Q: The target is a SUKH-4 family immunity protein from Streptomyces sp. ISL-12: MRRAGLGSDEVELLSERGLPEDVHRMFVRNADRELELAESPATGPLVFLGDFEDGVNSYYLSKTDGSVWMKKGYADEQSSFIRVNTSLNSLQRILYIWELFVCSGVHEEDDLYDSLVERTVAAAEDADPEVFEDEEGWWPRVFEEVELGVLAPE

The starting design is a 69-residue minibinder: HKLRYYLFRLDQGGIAEEVRKLLRSEKREMRKKVAELEERGSSAADIERVRKRFRKRVRRRVKKIAERA

This is the structural model for those sequences.
């Protein structure tokens, strides 16, 4: 059984609930919006995946090529989407890396913090190197806040 | 586990743009200072102390920007 507009890997992950329920507010499932559709000239057709934090910013999966996009809730219509990951799989890998980072027991004032951040970024970059090429992308900005301690485990 | 958040949301009003500019400037300055210390052969502990000072400064300045909202 195949669904139009999605690859078999993406359909399988969605069907098996392969996405996490809550990765420390970085990604949060939202059953009320499951399978919600969107589109834009820049991205083509999209399907909702989950919320960032409170859902003002939301993750979407491209039905065209399987890339992952963030809808920015405060941006104007023409600039409301930025690419997050090249695939759903690489999103899942970076969310796992995020889980390990937050749960490390290494806090921002710890002498080990900077080495942890360096290893975390290296792992995330290895999971999806293309999305780290643009400093204005989602993950590069996330890890900029981490490096500078604005976003950090307490 | 909890995370400390400030103005993490990308394009959230003018505050987000001001914070973004601050972070880019502070990152560039911190990395330049660290590179200078590495060139001089400074210890890992000294470099870490500098990074901690930058992070404390950044947190203070981000908090101040957020409080004006």
């Amino acid at each position: 059984m195949r669904r139009a507009g999605l690859g078999s890997d993406e359909v399988e992950l969605l069907s098996e609930r392969g996405l996490p329920e809550d990765v420390h507010r970085m990604f949060v499932r939202n059953a009320d919006r499951e399978l919600e559709l969107a589109e834009s000239p820049a991205t083509g057709p999209l399907v909702f995946l989950g919320d960032f934090e409170d859902g003002v910013n939301s993750y979407y999966l491209s039905k065209t090529d399987g890339s992952v996009w963030m809808k920015k809730g405060y941006a104007d219509e023409q600039s409301s989407f930025i690419r997050v990951n090249t695939s759903l799989n690489s999103l899942q890998r970076i969310l796992y890396i995020w889980e390990l980072f937050v749960c490390s027991g290494v806090h921002e004032e710890d002498d080990l913090y900077d080495s942890l951040v360096e290893r975390t970024v290296a792992a995330a970059e290895d999971a999806d190197p293309e999305v780290f090429e643009d400093e204005e992308g989602w993950w590069p900005r996330v890890f900029e806040e981490v490096e500078l301690g604005v976003l950090a485990p307490e | 586990h909890k995370l400390r958040y400030y103005l993490f949301r990308l394009d959230q009003g003018g505050i987000a743009e001001e914070v973004r500019k601050l972070l880019r400037s502070e990152k560039r300055e911190m990395r330049k200072k660290v590179a200078e210390l590495e060139e001089r052969g400074s210890s890992a502990a000294d470099i870490e102390r500098v990074r901690k000072r930058f992070r404390k400064r950044v947190r203070r300045r981000v908090k101040k920007i957020a409080e004006r909202a």

Where do they meet?

A: The binder's opening loop runs along target residues V150 to E154 and reaches F52 and Y74. Its first helix faces target E135, E144 and E147, its second faces E108, D111 and D114, and both touch target L148. All structures and binding changes here are computed, not measured.

Q: How does F8→L/R55→S in the binder change binding?

A: It sharply erodes predicted binding, so the start remains the working design. Loop residue F8 rests against target F52, W138 and V142, while R55, in the second helix, forms a salt bridge with target D114. The variant cannot be placed reliably, so its contacts offer no explanation.

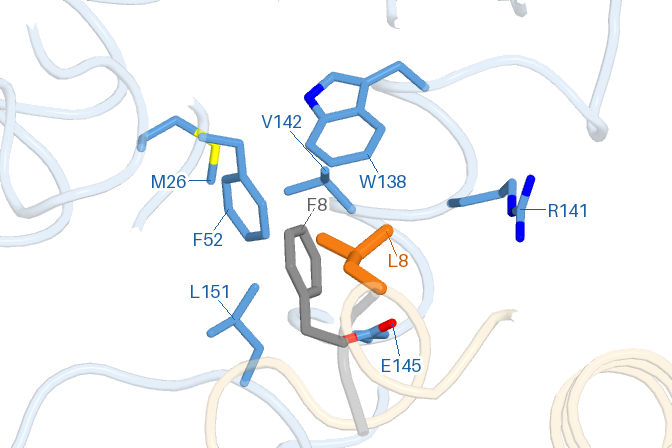
F8→L, with the old side chain gray, the new one orange, and target residues including F52, W138 and V142 blue. Here and below, any dashes link polar atoms that lie close in one sampled model; the discussion ignores those that don't recur across predictions.

Q: Is R4→Q worth pursuing?

A: Not for binding, which is predicted to stay about the same. In the loop, R4 pairs with target E108 and hydrogen-bonds to the backbone of G149 and A152. Glutamine only grazes the target, suggesting those bonds are dispensable here. R4 stays.

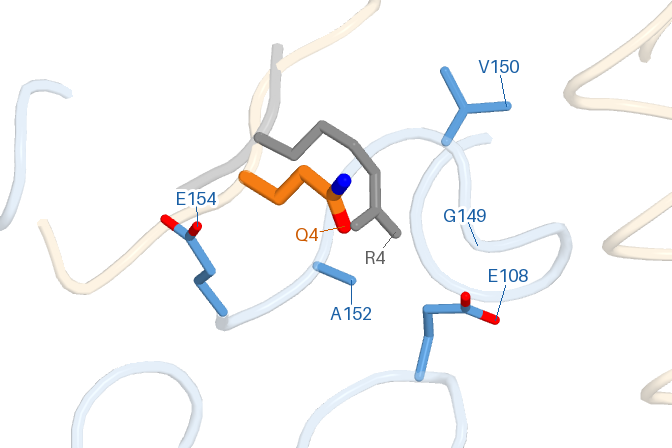
R4→Q beside target E108, G149 and A152.

Q: In what direction, if any, would R24→N/R31→N move binding?

A: Downward, by prediction, so both are dropped. On the first helix, R24 forms salt bridges with target E135, E136 and E144, and R31 with E147. The short, neutral asparagines hardly reach this acidic patch, which probably explains the loss, though neither swap can be singled out.

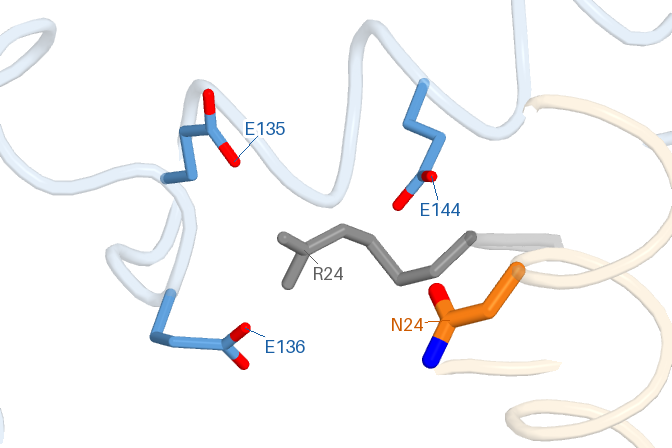
R24→N beside target E135, E136 and E144.

Q: Does E48→R improve or worsen binding?

A: It improves predicted binding and enters the working design. E48, on the second helix, holds a negative charge near target D111 and D114. Arginine removes that likely repulsion and forms a salt bridge with D111; either effect could help.

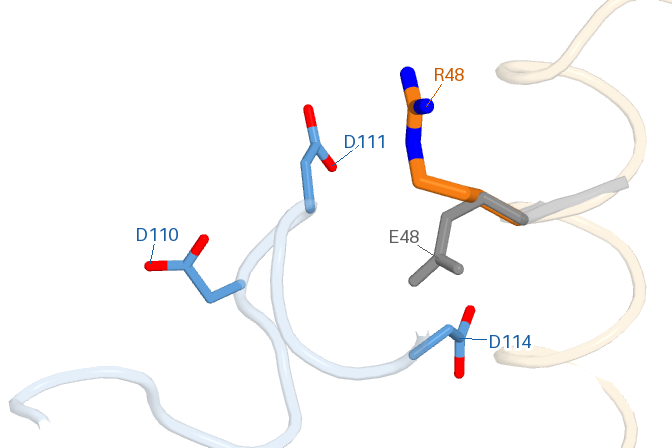
E48→R beside target D110, D111 and D114.

Q: Does F8→L/R51→G raise binding?

A: It doesn't; predicted binding falls steeply, and neither is kept. Binder position 8 shifts from target W138 to F52, position 51 nearly loses touch with target D114, and the binder's R48 and R55 lose salt bridges to D111 and E108, respectively. Glycine may also loosen the second helix, but the swaps' effects cannot be separated.

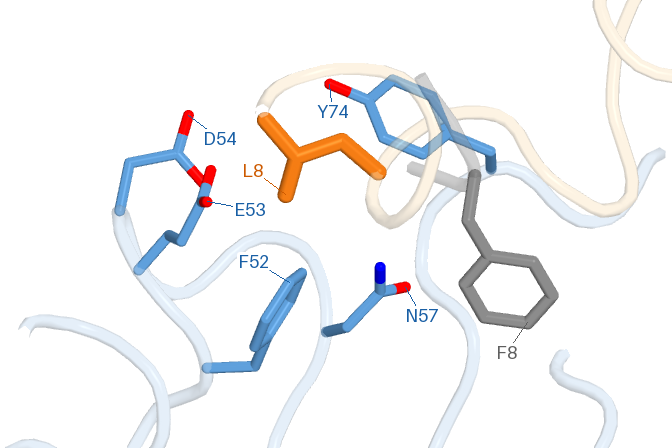
F8→L, with the old binder laid onto the new pose, near target F52, E53 and Y74.

Q: Is the binder improved by R55→E?

A: It appears not; modelled binding is far worse, so R55 stays. In the working design, this arginine pairs with target E108 and D114 and lies against Y113. Glutamate still touches target L148 and G149, but puts a negative charge beside those acids, probably turning attraction into repulsion.

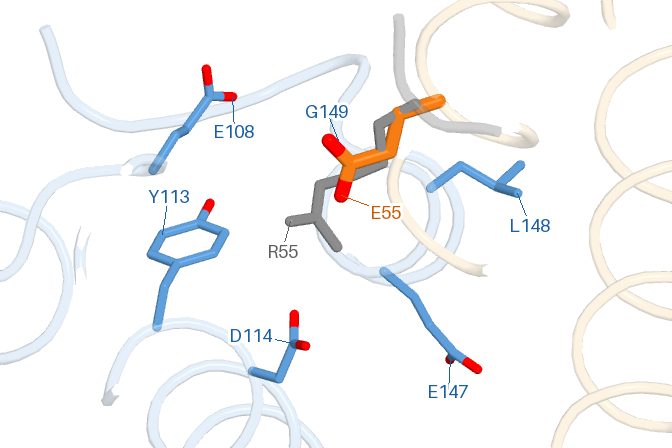
R55→E beside target E108, Y113, D114 and L148.

Q: Briefly, what does Y6→I do to binding?

A: It leaves predicted binding much as it is, and Y6 stays. This loop tyrosine has no consistent contact in the working design, and isoleucine only brushes target V150, so little seems to be at stake.

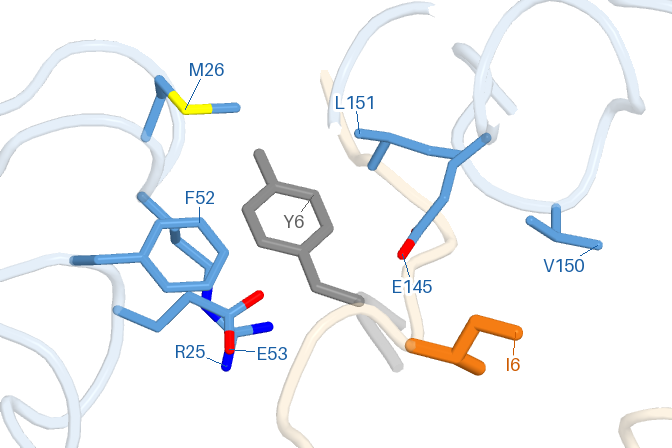
Y6→I near target F52, V150 and L151.

Q: Is the K27→E design worth pursuing?

A: No, it is predicted to bind far worse. K27, on the first helix, lies across target E144, E147 and L148, with a salt bridge to E144. Glutamate keeps the L148 contact but faces like charges on E144 and E147, the likely cause of the drop.

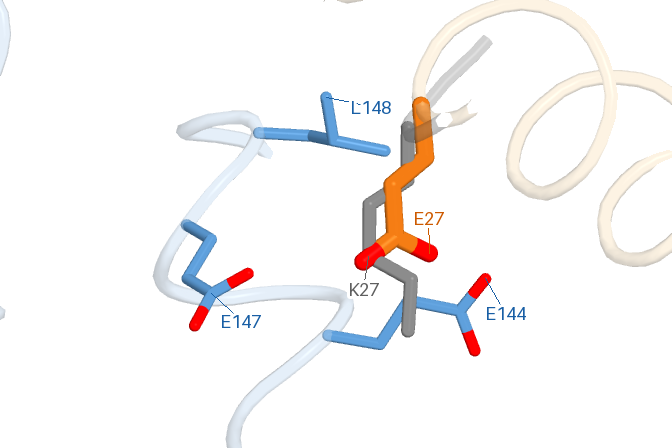
K27→E beside target E144, E147 and L148.

Q: Which way, if any, would R20→F move binding?

A: Predicted binding stays roughly put, and R20 is retained. This first-helix arginine pairs with target E136 but also sits near the positive R141. Phenylalanine keeps contact with target R141 while shedding both attraction and repulsion, which may cancel out.

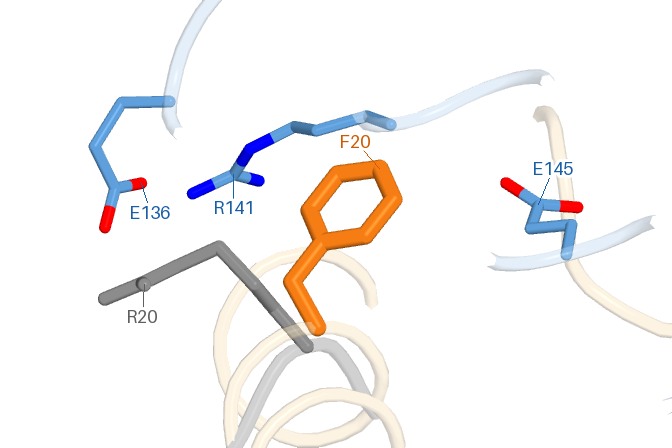
R20→F beside target E136, R141 and E145.

Q: Can you tell me whether R24→V/K27→R improves or worsens binding?

A: Neither; it looks neutral in the model and is not adopted. Valine gives up R24's salt bridges to target E135, E136 and E144. Meanwhile, binder R27 pairs with target E147, and binder R20 picks up E144, so neighboring arginines may be compensating.

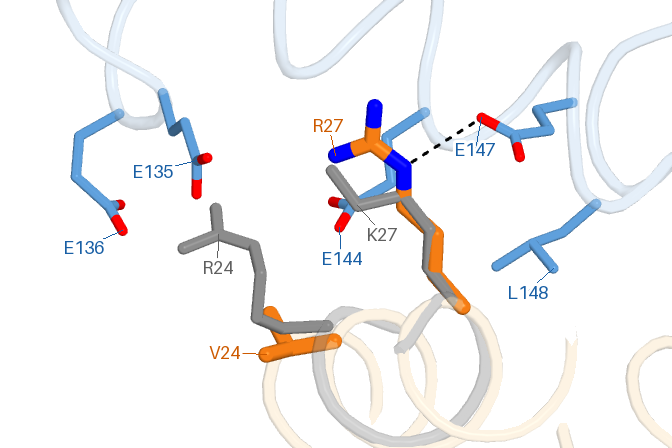
R24→V/K27→R beside target E135, E136, E144 and E147.

Q: Say whether H1→F/K52→N raises binding.

A: It doesn't; it lowers predicted binding, and both are set aside. Phenylalanine settles against target W98, V102 and P153, but binder L3 loses V102 and P153, and binder K2 loses its backbone bond to E154. On the second helix, asparagine forfeits K52's links to target E109 and D111. Either change could be responsible.

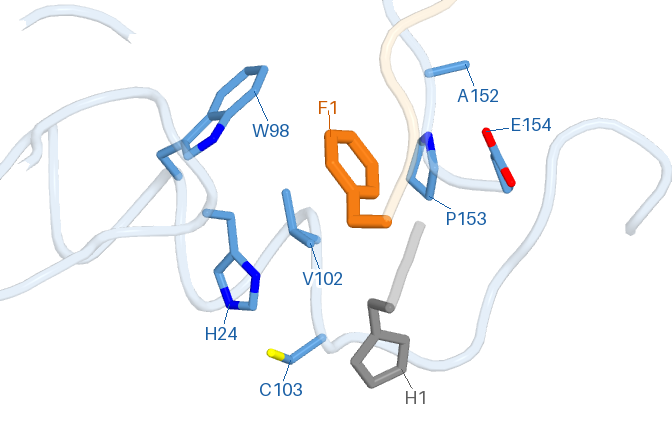
H1→F beside target W98, V102, C103 and P153.

Q: Does L23→K/R48→N make a better binder?

A: It appears not; computed binding worsens, and the working design stands. On the first helix, lysine gains a salt bridge to target E145, but neighboring R24 loses its bridges to E135 and E144. At position 48, a bond to target D111's backbone replaces the salt bridge. The cost could come from either site.

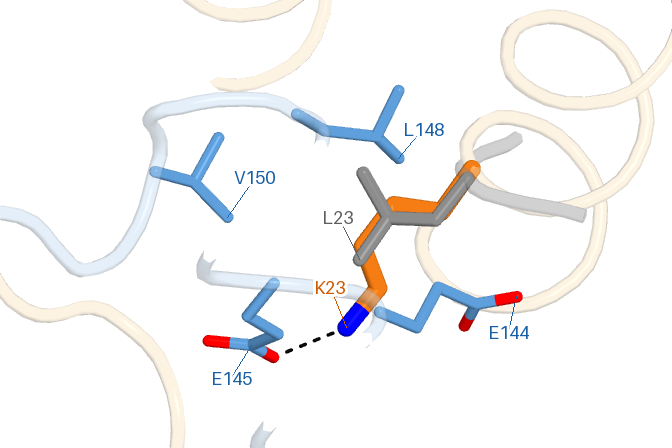
L23→K beside target E144, E145 and L148.

Q: How does R48→Q change binding?

A: It leaves predicted binding about as is, so R48 stays. Glutamine loses the salt bridge but still touches target D111 and hydrogen-bonds to its backbone. This suggests that E48→R helps mainly by removing a negative charge.

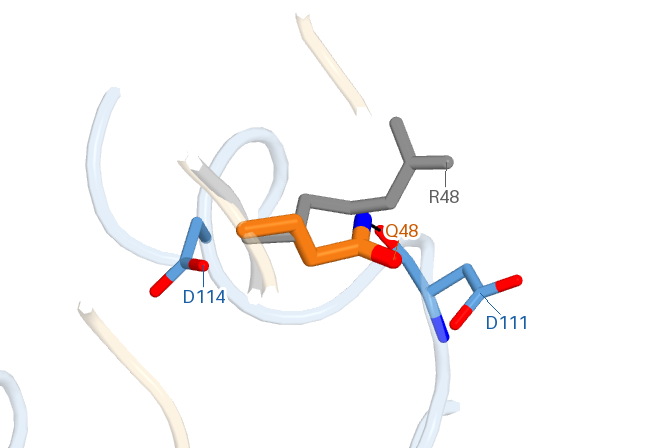
R48→Q beside target D111 and D114.

Q: Is L7→N/R59→Q worth pursuing for binding?

A: Yes, it is predicted to bind better, and both swaps join the working design. Loop position 7 leaves target V150 and only skims F52 and E53. On the second helix, Q59 hydrogen-bonds to target E108 in place of a salt bridge. Binder Y5 gains a hydrogen bond to target E53, and binder K56 a salt bridge to E109, so the benefit may be indirect.

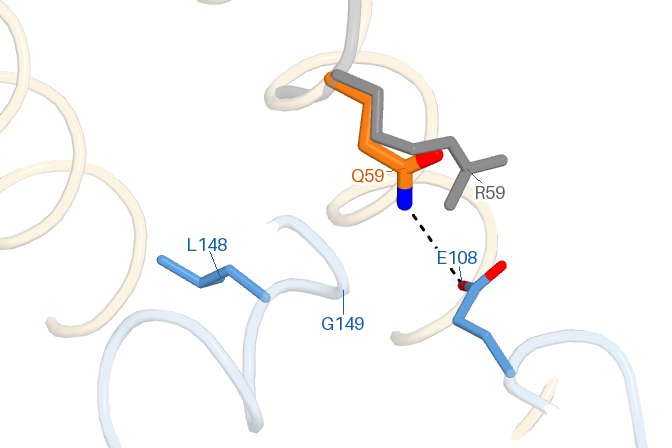
R59→Q beside target E108, L148 and G149.

Q: In what direction, if any, would Q12→M/G13→F move binding?

A: Downward in the model, so neither is kept. Methionine touches target Y74 as Q12 does, and phenylalanine rests on that ring where G13 scarcely reaches it. These contacts don't explain the loss; perhaps the loop needs glycine's flexibility.

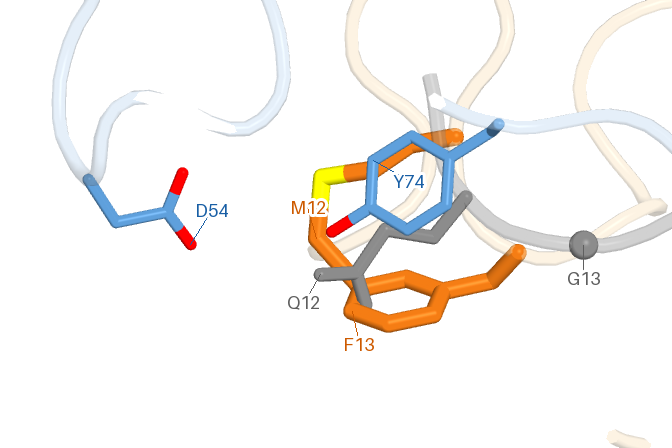
Q12→M/G13→F beside target D54 and Y74.

Q: Does L23→E improve binding or worsen it?

A: It worsens predicted binding, so L23 stays. Leucine lies against target E144, E145 and L148, and glutamate brings a like charge close to those acids. Since the design with lysine here also fares worse, albeit with a second swap, an uncharged side chain may fit best.

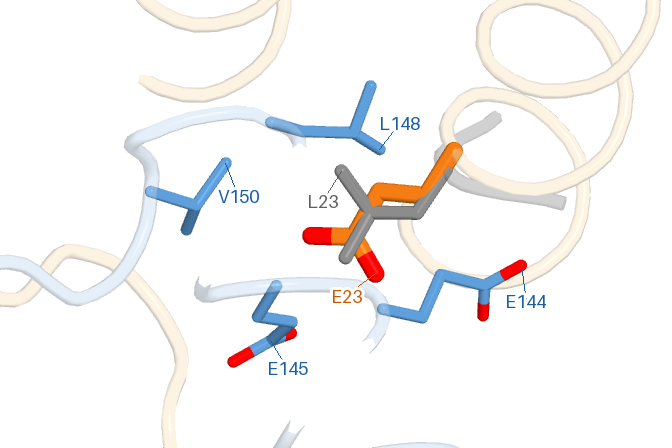
L23→E beside target E144, E145, L148 and V150.

Q: Does L10→Q/K27→R raise binding?

A: It does in the prediction, and both are carried forward. Loop residue L10 has no lasting contact, whereas glutamine hydrogen-bonds to target D54 and touches V56. R27 keeps lysine's salt bridge to target E144, adds another to E147 and reaches L148. Both plausibly help, but no design tests either alone.

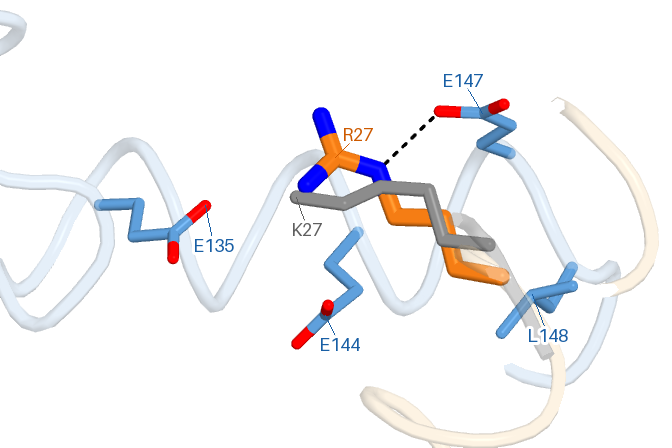
K27→R beside target E144, E147 and L148.

Q: Is this binder improved by K2→R?

A: It appears not; predicted binding hardly changes, and K2 stays. This loop position bonds to target E154 backbone to backbone, which either residue can do.

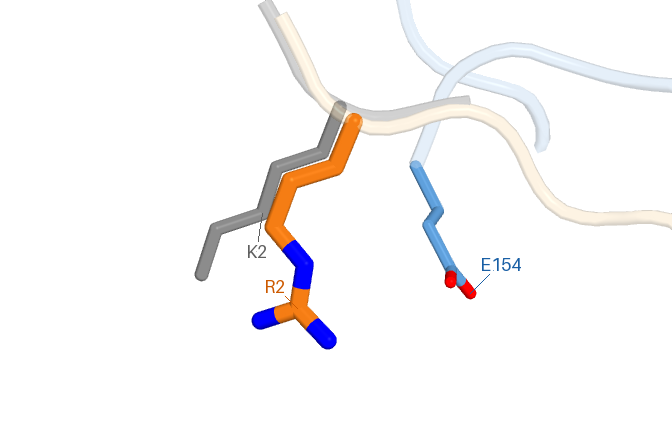
K2→R beside target E154.

Q: Which design is best overall?

A: The one carrying L7→N/L10→Q/K27→R/E48→R/R59→Q. Its interface is confidently modelled, and it is predicted to bind far better than the start.

Its sequence is: HKLRYYNFRQDQGGIAEEVRKLLRSERREMRKKVAELEERGSSAADIRRVRKRFRKRVQRRVKKIAERA

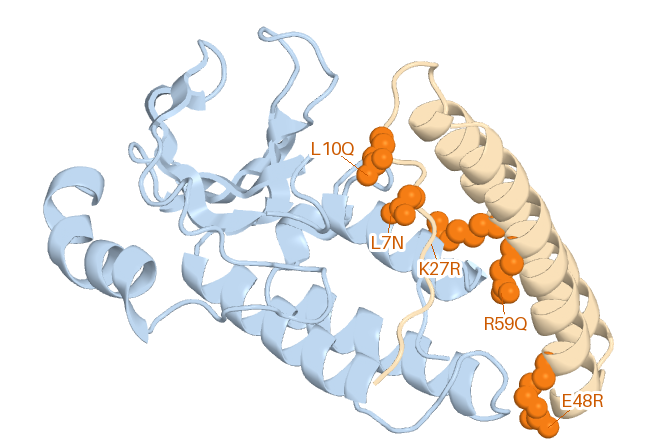
The final complex, with the target pale blue, the binder pale orange, and side chains that differ from the start as orange spheres.

Q: What does this target want from a binder?

A: The predictions favor long, positive side chains facing the acids around target L148. The clearest cases are binder R55, against target E108 and D114, and lysine or arginine at binder 27, against E144 and E147. Binder R24 and R31 appear to support that patch, though R24 can give way to valine alongside R27.

Positive charge is not needed everywhere. Glutamine serves about as well as arginine at binder 48, glutamines at 10 and 59 each belong to a favored pair of swaps, and leucine suits 23. Positions 2, 4, 6 and 20 tolerate the replacements tried.

Above all, the predictions favor keeping glutamate out of binder positions 27 and 55, and also 23 and 48. More tentatively, since the evidence comes from paired swaps, they favor retaining F8, R51 and K52 and avoiding phenylalanine at 1 and 13.